User: The target is a PBS lyase HEAT domain protein repeat-containing protein from Cyanophyceae.

Target sequence: MTMKMTQKKPIVEQLTTWGKEGNTATIPQVEAFAYDDDERIRAACAVAFGEIIAQKTVNDEVKRAIEHLGVLTRDRAPLVRQCAVTALGKIRSEAVIPSLTQALQDPDLEIVATASAILQHYKTYSASPPQSSPQPLPANTTLKSQSHS

Starting binder: RDDDDDDDFLELFEYMVRSFAADGSFPPELIEAFRRSFKRMARYLKKKKKKKKKKKKKKKKRRD

Here is the predicted structure of the unmutated complex.
Amino acid sequence: MTMKMTQKKPIVEQLTTWGKEGNTATIPQVEAFAYDDDERIRAACAVAFGEIIAQKTVNDEVKRAIEHLGVLTRDRAPLVRQCAVTALGKIRSEAVIPSLTQALQDPDLEIVATASAILQHYKTYSASPPQSSPQPLPANTTLKSQSHS
Amino acid sequence: RDDDDDDDFLELFEYMVRSFAADGSFPPELIEAFRRSFKRMARYLKKKKKKKKKKKKKKKKRRD
Repeated sequence: MTMKMTQKKPIVEQLTTWGKEGNTATIPQVEAFAYDDDERIRAACAVAFGEIIAQKTVNDEVKRAIEHLGVLTRDRAPLVRQCAVTALGKIRSEAVIPSLTQALQDPDLEIVATASAILQHYKTYSASPPQSSPQPLPANTTLKSQSHS
Repeated sequence: RDDDDDDDFLELFEYMVRSFAADGSFPPELIEAFRRSFKRMARYLKKKKKKKKKKKKKKKKRRD
């Protein structure tokens, strides 16, 4: 009768576990909590999405997670928006750029600073060849890595 | 109950920042920006938690 303590996890702990597992098959389960009334649960969903899809090949489930993160960047709670913007920063896909760019309009200056830092990181990444290649012609483009000075 | 929820979320955000740092592909300046945002969000949660308690007490008082 006493499956107490160890079996009853707060929703936030469950979302953290799904994020750590990194299995895209759990995205629908995370999705079920993404629009909960509690901003802390929504924020935990944003973190879980980012953890699940980090370094994953883009497929339909990953796209759904990116779309949810995009919606969460416009959440009414700054906590949720911050977590969503940060989670998008873990994803190396141009699919995240529209949401990050829109976050530059956020009234919370800390969220703007986070989005700006991530986008600067991507711009530096784009200025170098995507493979940062050890190949003989890494600057296949005429664009050499821009010096920021 | 609600006070522990704020602590759980702050722990989750800190975990997220550590996950970025462990990845090793992000510059230290970006990691530091996330840490600054975390500290400011922690203050926001503390302030909001205080307002929630006040609203709950007010609600109970009016209904009773």

Model: All the structures and binding effects here are computed predictions, not laboratory measurements.

User: Binder Phe9 rests against target Ala43, Leu79 and Cys83. Would Phe9Leu bind better or worse?

Model: Better, by prediction, so it is kept. Leu9 lies against target Arg40, Ala43 and Ala44, where a smaller hydrophobic side chain may fit more easily.

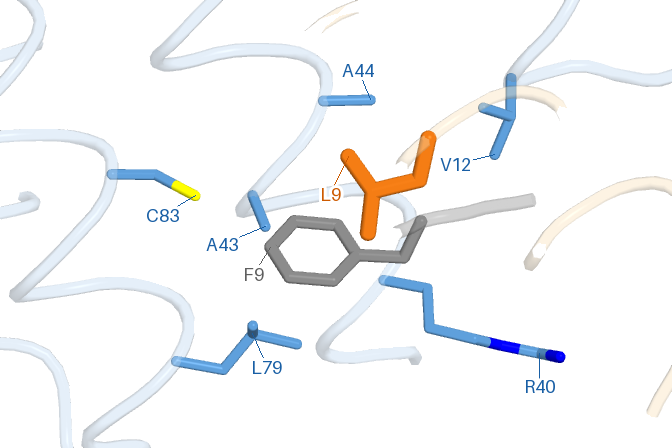
Phe9Leu near target Arg40, Ala43 and Leu79, with the old side chain gray, the new one orange and target residues blue. These views use one predicted model apiece and draw its polar contacts as dashes; the text counts only contacts that most of the models share.

User: Binder Leu12 touches target Thr16, Ala44 and Val47, and binder Arg36 pairs with target Glu110. Does Leu12Arg + Arg36His hurt or help?

Model: It hurts predicted binding badly and is discarded. No reliable complex emerges. Burying a charge at position 12 or losing the salt bridge could each be responsible.

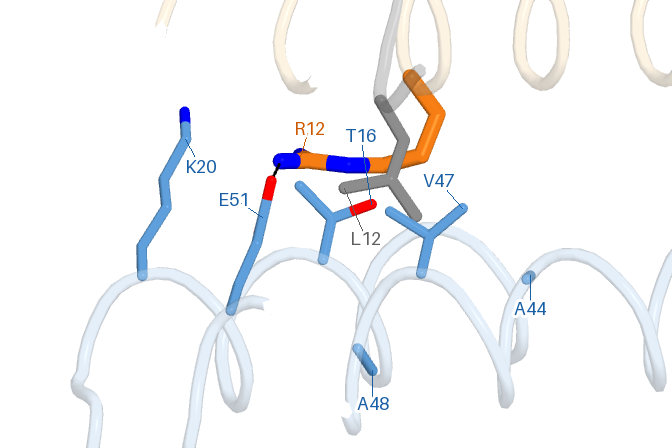
Leu12Arg beside target Thr16, Ala44 and Val47.

User: Binder Asp8 touches target Val12 and the like-charged Glu13. What does Asp8Ala do to affinity?

Model: Predicted affinity holds steady, so Asp8 stays. Alanine still touches target Val12, and relief from repulsion may be offset by contacts lost elsewhere.

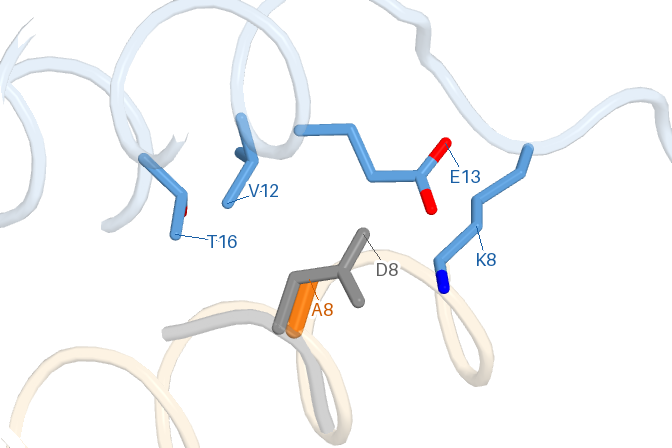
Asp8Ala beside target Val12 and Glu13.

User: Is Leu12Met, at the leucine facing target Thr16, Ala44 and Val47, worth ordering?

Model: Predicted binding is about the same, and leucine remains. Methionine also reaches target Leu15 and Ala48, so extra reach alone seems insufficient.

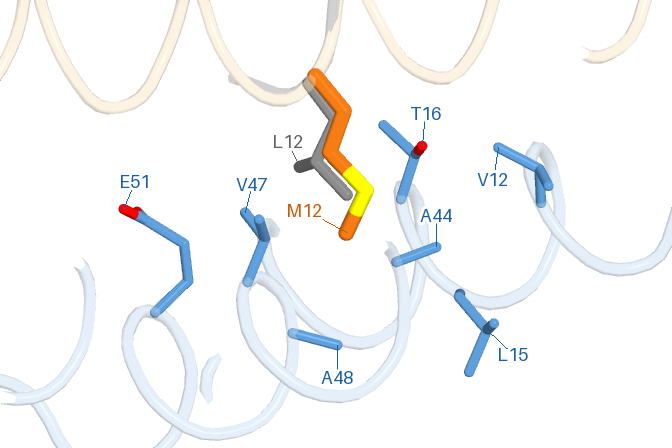
Leu12Met near target Leu15, Val47 and Ala48.

User: Binder Ser19 and Ser37 hydrogen-bond to target Lys90 and Gln82, respectively. Say whether Ser19Glu + Ser37His hurts or helps.

Model: Neither, in the prediction, so both serines stay. Glu19 only grazes target Glu51 and Lys90, while His37 touches target Glu110 and hydrogen-bonds to Thr114. Gains and losses may cancel.

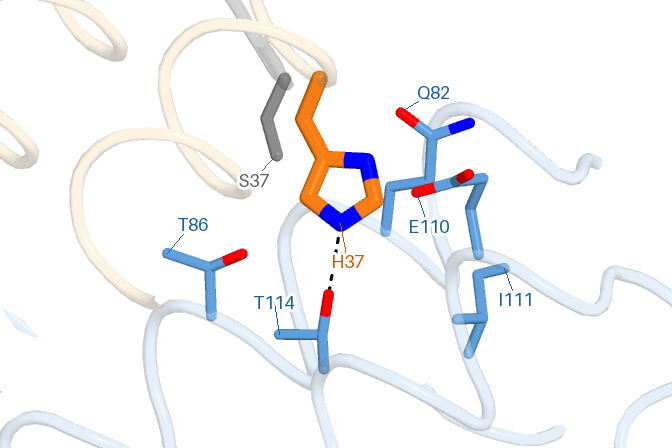
Ser37His near target Gln82, Glu110 and Thr114.

User: Binder Phe13 touches target Cys83 and Thr86, Tyr15 meets target Lys20 and Glu51, and Ser25 brushes target His121 and Tyr125. How does Phe13Tyr + Tyr15Asp + Ser25Tyr affect affinity?

Model: No meaningful change is predicted, and none is kept. Tyr13 hydrogen-bonds to target Thr86, Asp15 pairs with target Lys20, and Tyr25 lies against target Arg92, His121 and Tyr125. New polar contacts may merely repay the cost of shedding water.

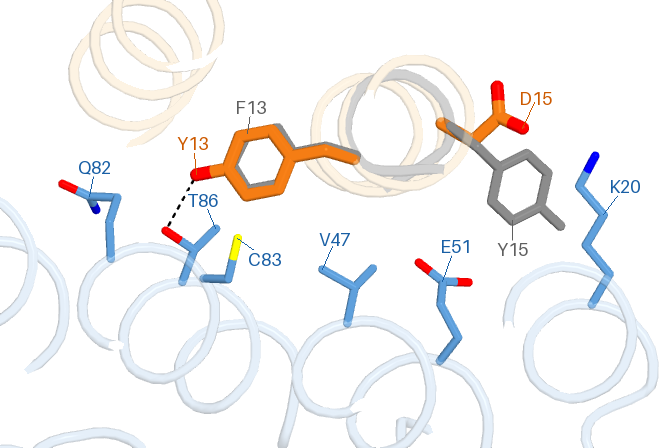
Phe13Tyr and Tyr15Asp near target Lys20, Cys83 and Thr86.

User: Binder Leu12 still contacts target Thr16, Ala44 and Val47. Would Leu12Phe beat the best design so far?

Model: Yes, predicted binding improves, and it carries forward. The ring keeps those neighbors and adds target Leu15, Ala48 and Glu51. It probably fills the space between the target's helices more firmly than leucine or flexible methionine.

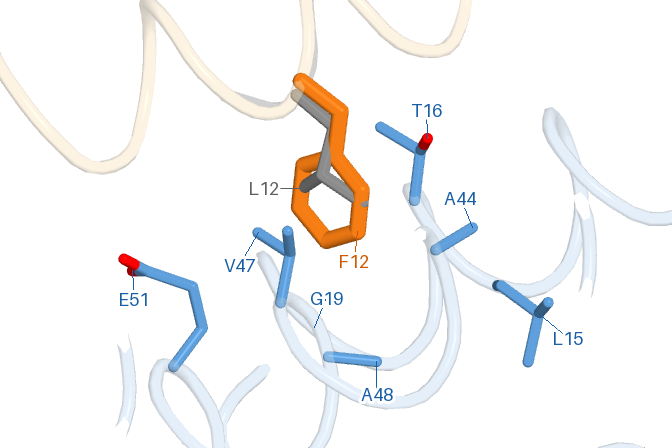
Leu12Phe among target Leu15, Val47, Ala48 and Glu51.

User: Binder Asp6 pairs with target Arg40, and Met16 touches target Val47, Glu51, Thr86, Ala87 and Lys90. The binder's own Arg40 meets target Glu110. Does Asp6Lys + Met16Phe + Arg40Lys help?

Model: It hurts predicted binding and is dropped. Lys6 has no lasting contact, Phe16 adds target Gly50, and Lys40 pairs with target Asp108. Charge reversal near target Arg40 or crowding by the ring might explain it, but neither is isolated.

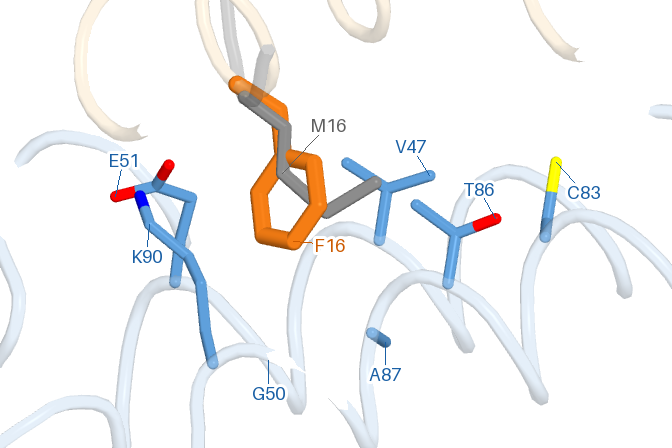
Met16Phe near target Val47, Gly50 and Thr86.

User: Binder Tyr44 touches target Glu39 and Leu79, hydrogen-bonding to the glutamate. What does Tyr44Phe do to affinity?

Model: It lowers predicted affinity, so tyrosine stays. The ring keeps both neighbors but loses the hydrogen bond, suggesting that the hydroxyl matters.

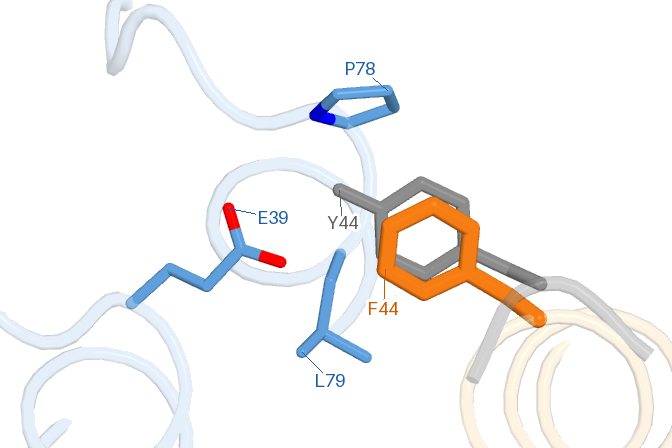
Tyr44Phe beside target Glu39 and Leu79.

User: Binder Ser37 touches target Gln82, while Lys51 and Lys52 have no stable partner. Should I order Ser37Ala + Lys51Arg + Lys52Arg?

Model: Predicted binding is better, and all three are kept. Ala37 still touches target Gln82, Arg51 stays free, and Arg52 approaches the like-charged target Arg40. These contacts do not explain the gain, though alanine may stabilize the binder's second helix.

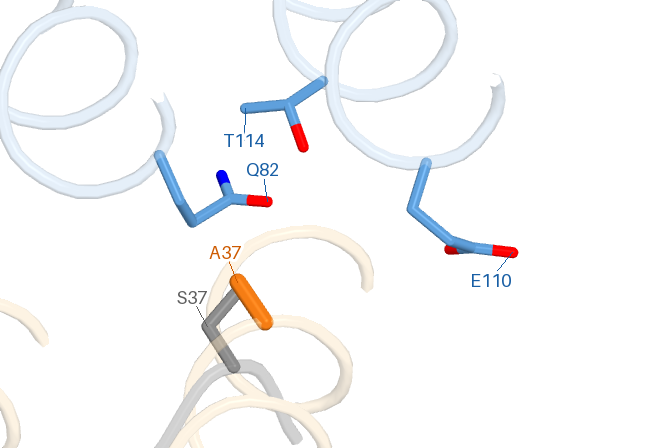
Ser37Ala near target Gln82 and Thr114.

User: Binder Arg1 skims target Pro10, and Phe26, in the loop between the binder's helices, touches target Tyr125. Does Arg1Ser + Phe26Tyr hurt or help?

Model: It helps, according to the prediction, and both carry forward. Ser1 has no persistent contact, while Tyr26 meets target His121 and hydrogen-bonds to the backbone of target Gly89. That may anchor the loop, although Ser1 could also contribute.

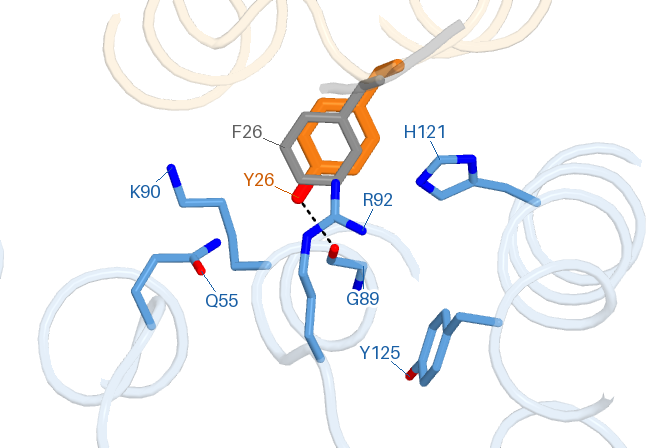
Phe26Tyr near target Gly89, His121 and Tyr125.

User: Binder Met16 spans target Val47, Glu51, Thr86, Ala87 and Lys90, and Tyr44 bonds to target Glu39. What does Met16Ala + Tyr44Phe do?

Model: It sharply lowers predicted affinity and is rejected. Ala16 retains only target Glu51 and a backbone hydrogen bond to Lys90, and Phe44 loses steady contact. Tyr44Phe is already unfavorable alone, and a cavity at position 16 probably adds to the loss.

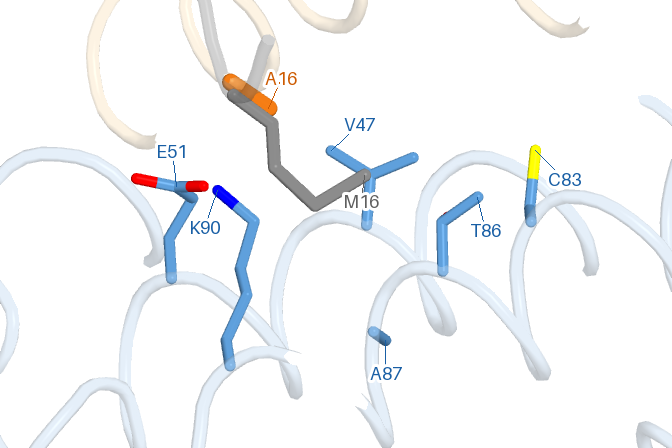
Met16Ala near target Val47, Thr86 and Ala87.

User: Binder Leu45 leans on target Arg40. Would Leu45Glu bind better or worse?

Model: Far worse, by prediction, so leucine stays. Glu45 hardly reaches the arginine and forms no salt bridge. The likely cost is an unpaired charge where nonpolar packing is preferred.

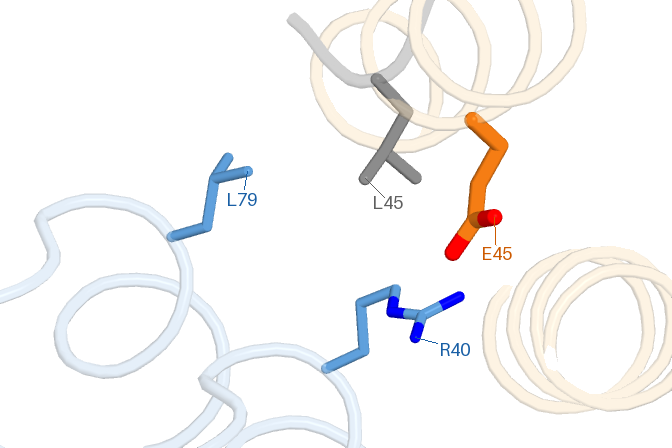
Leu45Glu near target Arg40 and Leu79.

User: Binder Phe12 fills the site around target Val47, Phe20 touches target Thr86, Gly89 and Lys90, and Leu30 meets target Ala117 and Ile118. Say whether Phe12Leu + Phe20Trp + Leu30Met hurts or helps.

Model: It greatly hurts predicted binding, and none is kept. Leu12 gives up target Leu15, Ala48 and Glu51, Trp20 loses target Gly89, and Met30 shifts to target Gly89, Ile118 and His121. Undoing the earlier gain at position 12 probably contributes, but the other replacements may too.

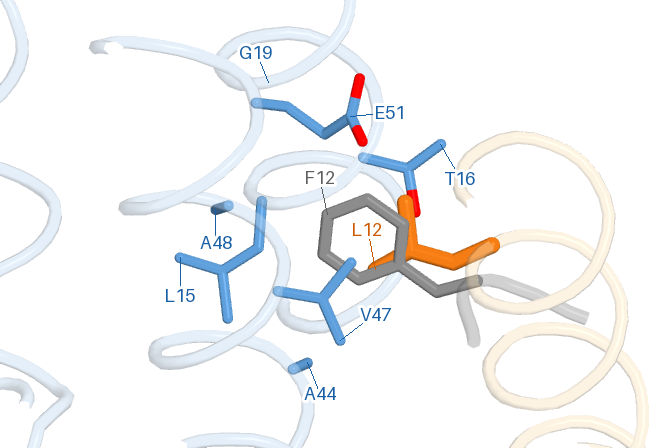
Phe12Leu among target Leu15, Val47 and Ala48.

User: Binder Asp8 sits by target Val12 and Glu13, and Leu45 against target Arg40. What does Asp8Ala + Leu45Val do to affinity?

Model: It raises predicted affinity, and both are kept. Ala8 touches target Val12, Val45 meets target Leu79, and binder Arg40 gains a hydrogen bond to target Gln82. Asp8Ala alone is neutral in an earlier step, which points to valine's fit, though the background has changed.

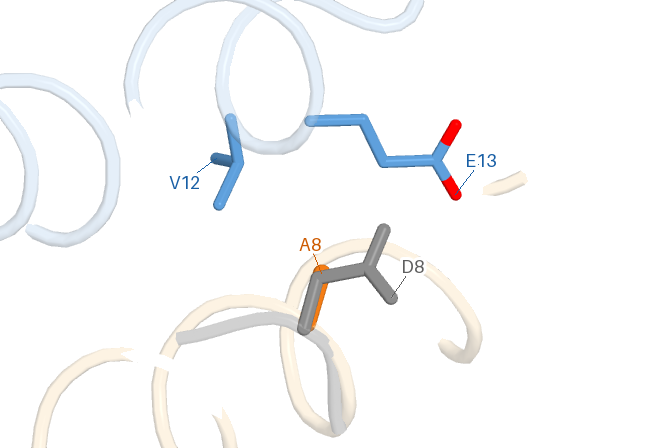
Asp8Ala beside target Val12 and Glu13.

User: Binder Ser1 has no regular target contact. Is Ser1Trp worth ordering?

Model: Predicted binding drops steeply, so serine stays. Trp1 touches target Val12, Asp38, Arg40 and Ile41 and hydrogen-bonds to Asp38. However, binder Asp2 loses its backbone hydrogen bond to target Arg40, and Leu9 leaves target Ala43, suggesting that the bulky ring displaces the first helix.

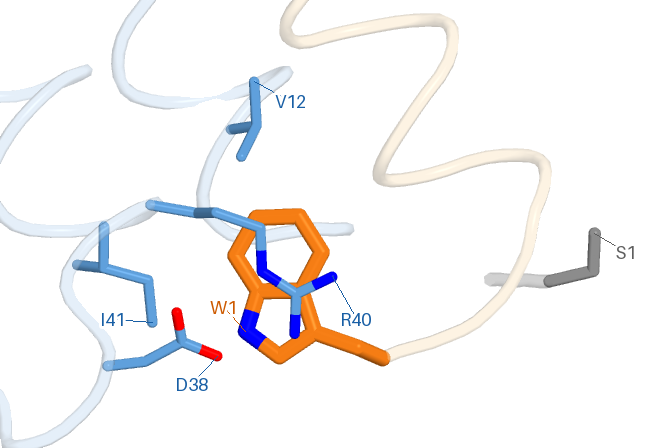
Ser1Trp near target Val12, Asp38, Arg40 and Ile41, with the old binder laid onto the new pose.

User: Which design is best overall?

Model: The one reached with Asp8Ala + Leu45Val, which is predicted to bind far better than the start, with a confidently modelled interface.

Final binder: SDDDDDDALLEFFEYMVRSFAADGSYPPELIEAFRRAFKRMARYVKKKKKRRKKKKKKKKKRRD

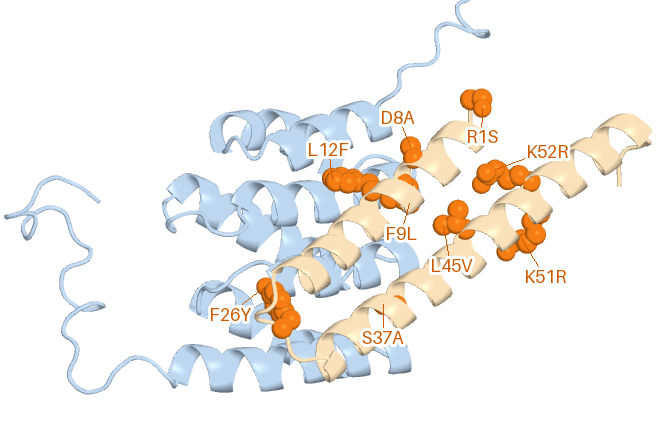
The whole final complex, with the target pale blue, the binder pale orange and side chains that differ from the start as orange spheres.

User: What does this target want from a binder?

Model: The predictions favor a hydrophobic face on the binder's first helix: leucine at 9 by target Ala43, phenylalanine at 12 by target Val47, and Phe13, Met16 and Phe20 around target Thr86. On the second helix, Leu30 and Phe34 cover target Ile118, while Met41 and a compact nonpolar Val45 meet target Leu79. Several of these are never varied alone, so their individual importance is uncertain.

Around that core, the predictions favor tyrosine at 44 to bond with target Glu39 and, less certainly, tyrosine at 26 for the target's Gly89 backbone. Binder Asp2 and Asp6 complement target Arg40, while binder Arg36, Arg40 and Lys48 pair with target Glu110, Asp108 and Glu39, respectively.

They argue against glutamate at 45, tryptophan at 1 and removing the hydroxyl at 44. From combined replacements only, they also caution against a charge at 12, alanine at 16 and lysine at 6.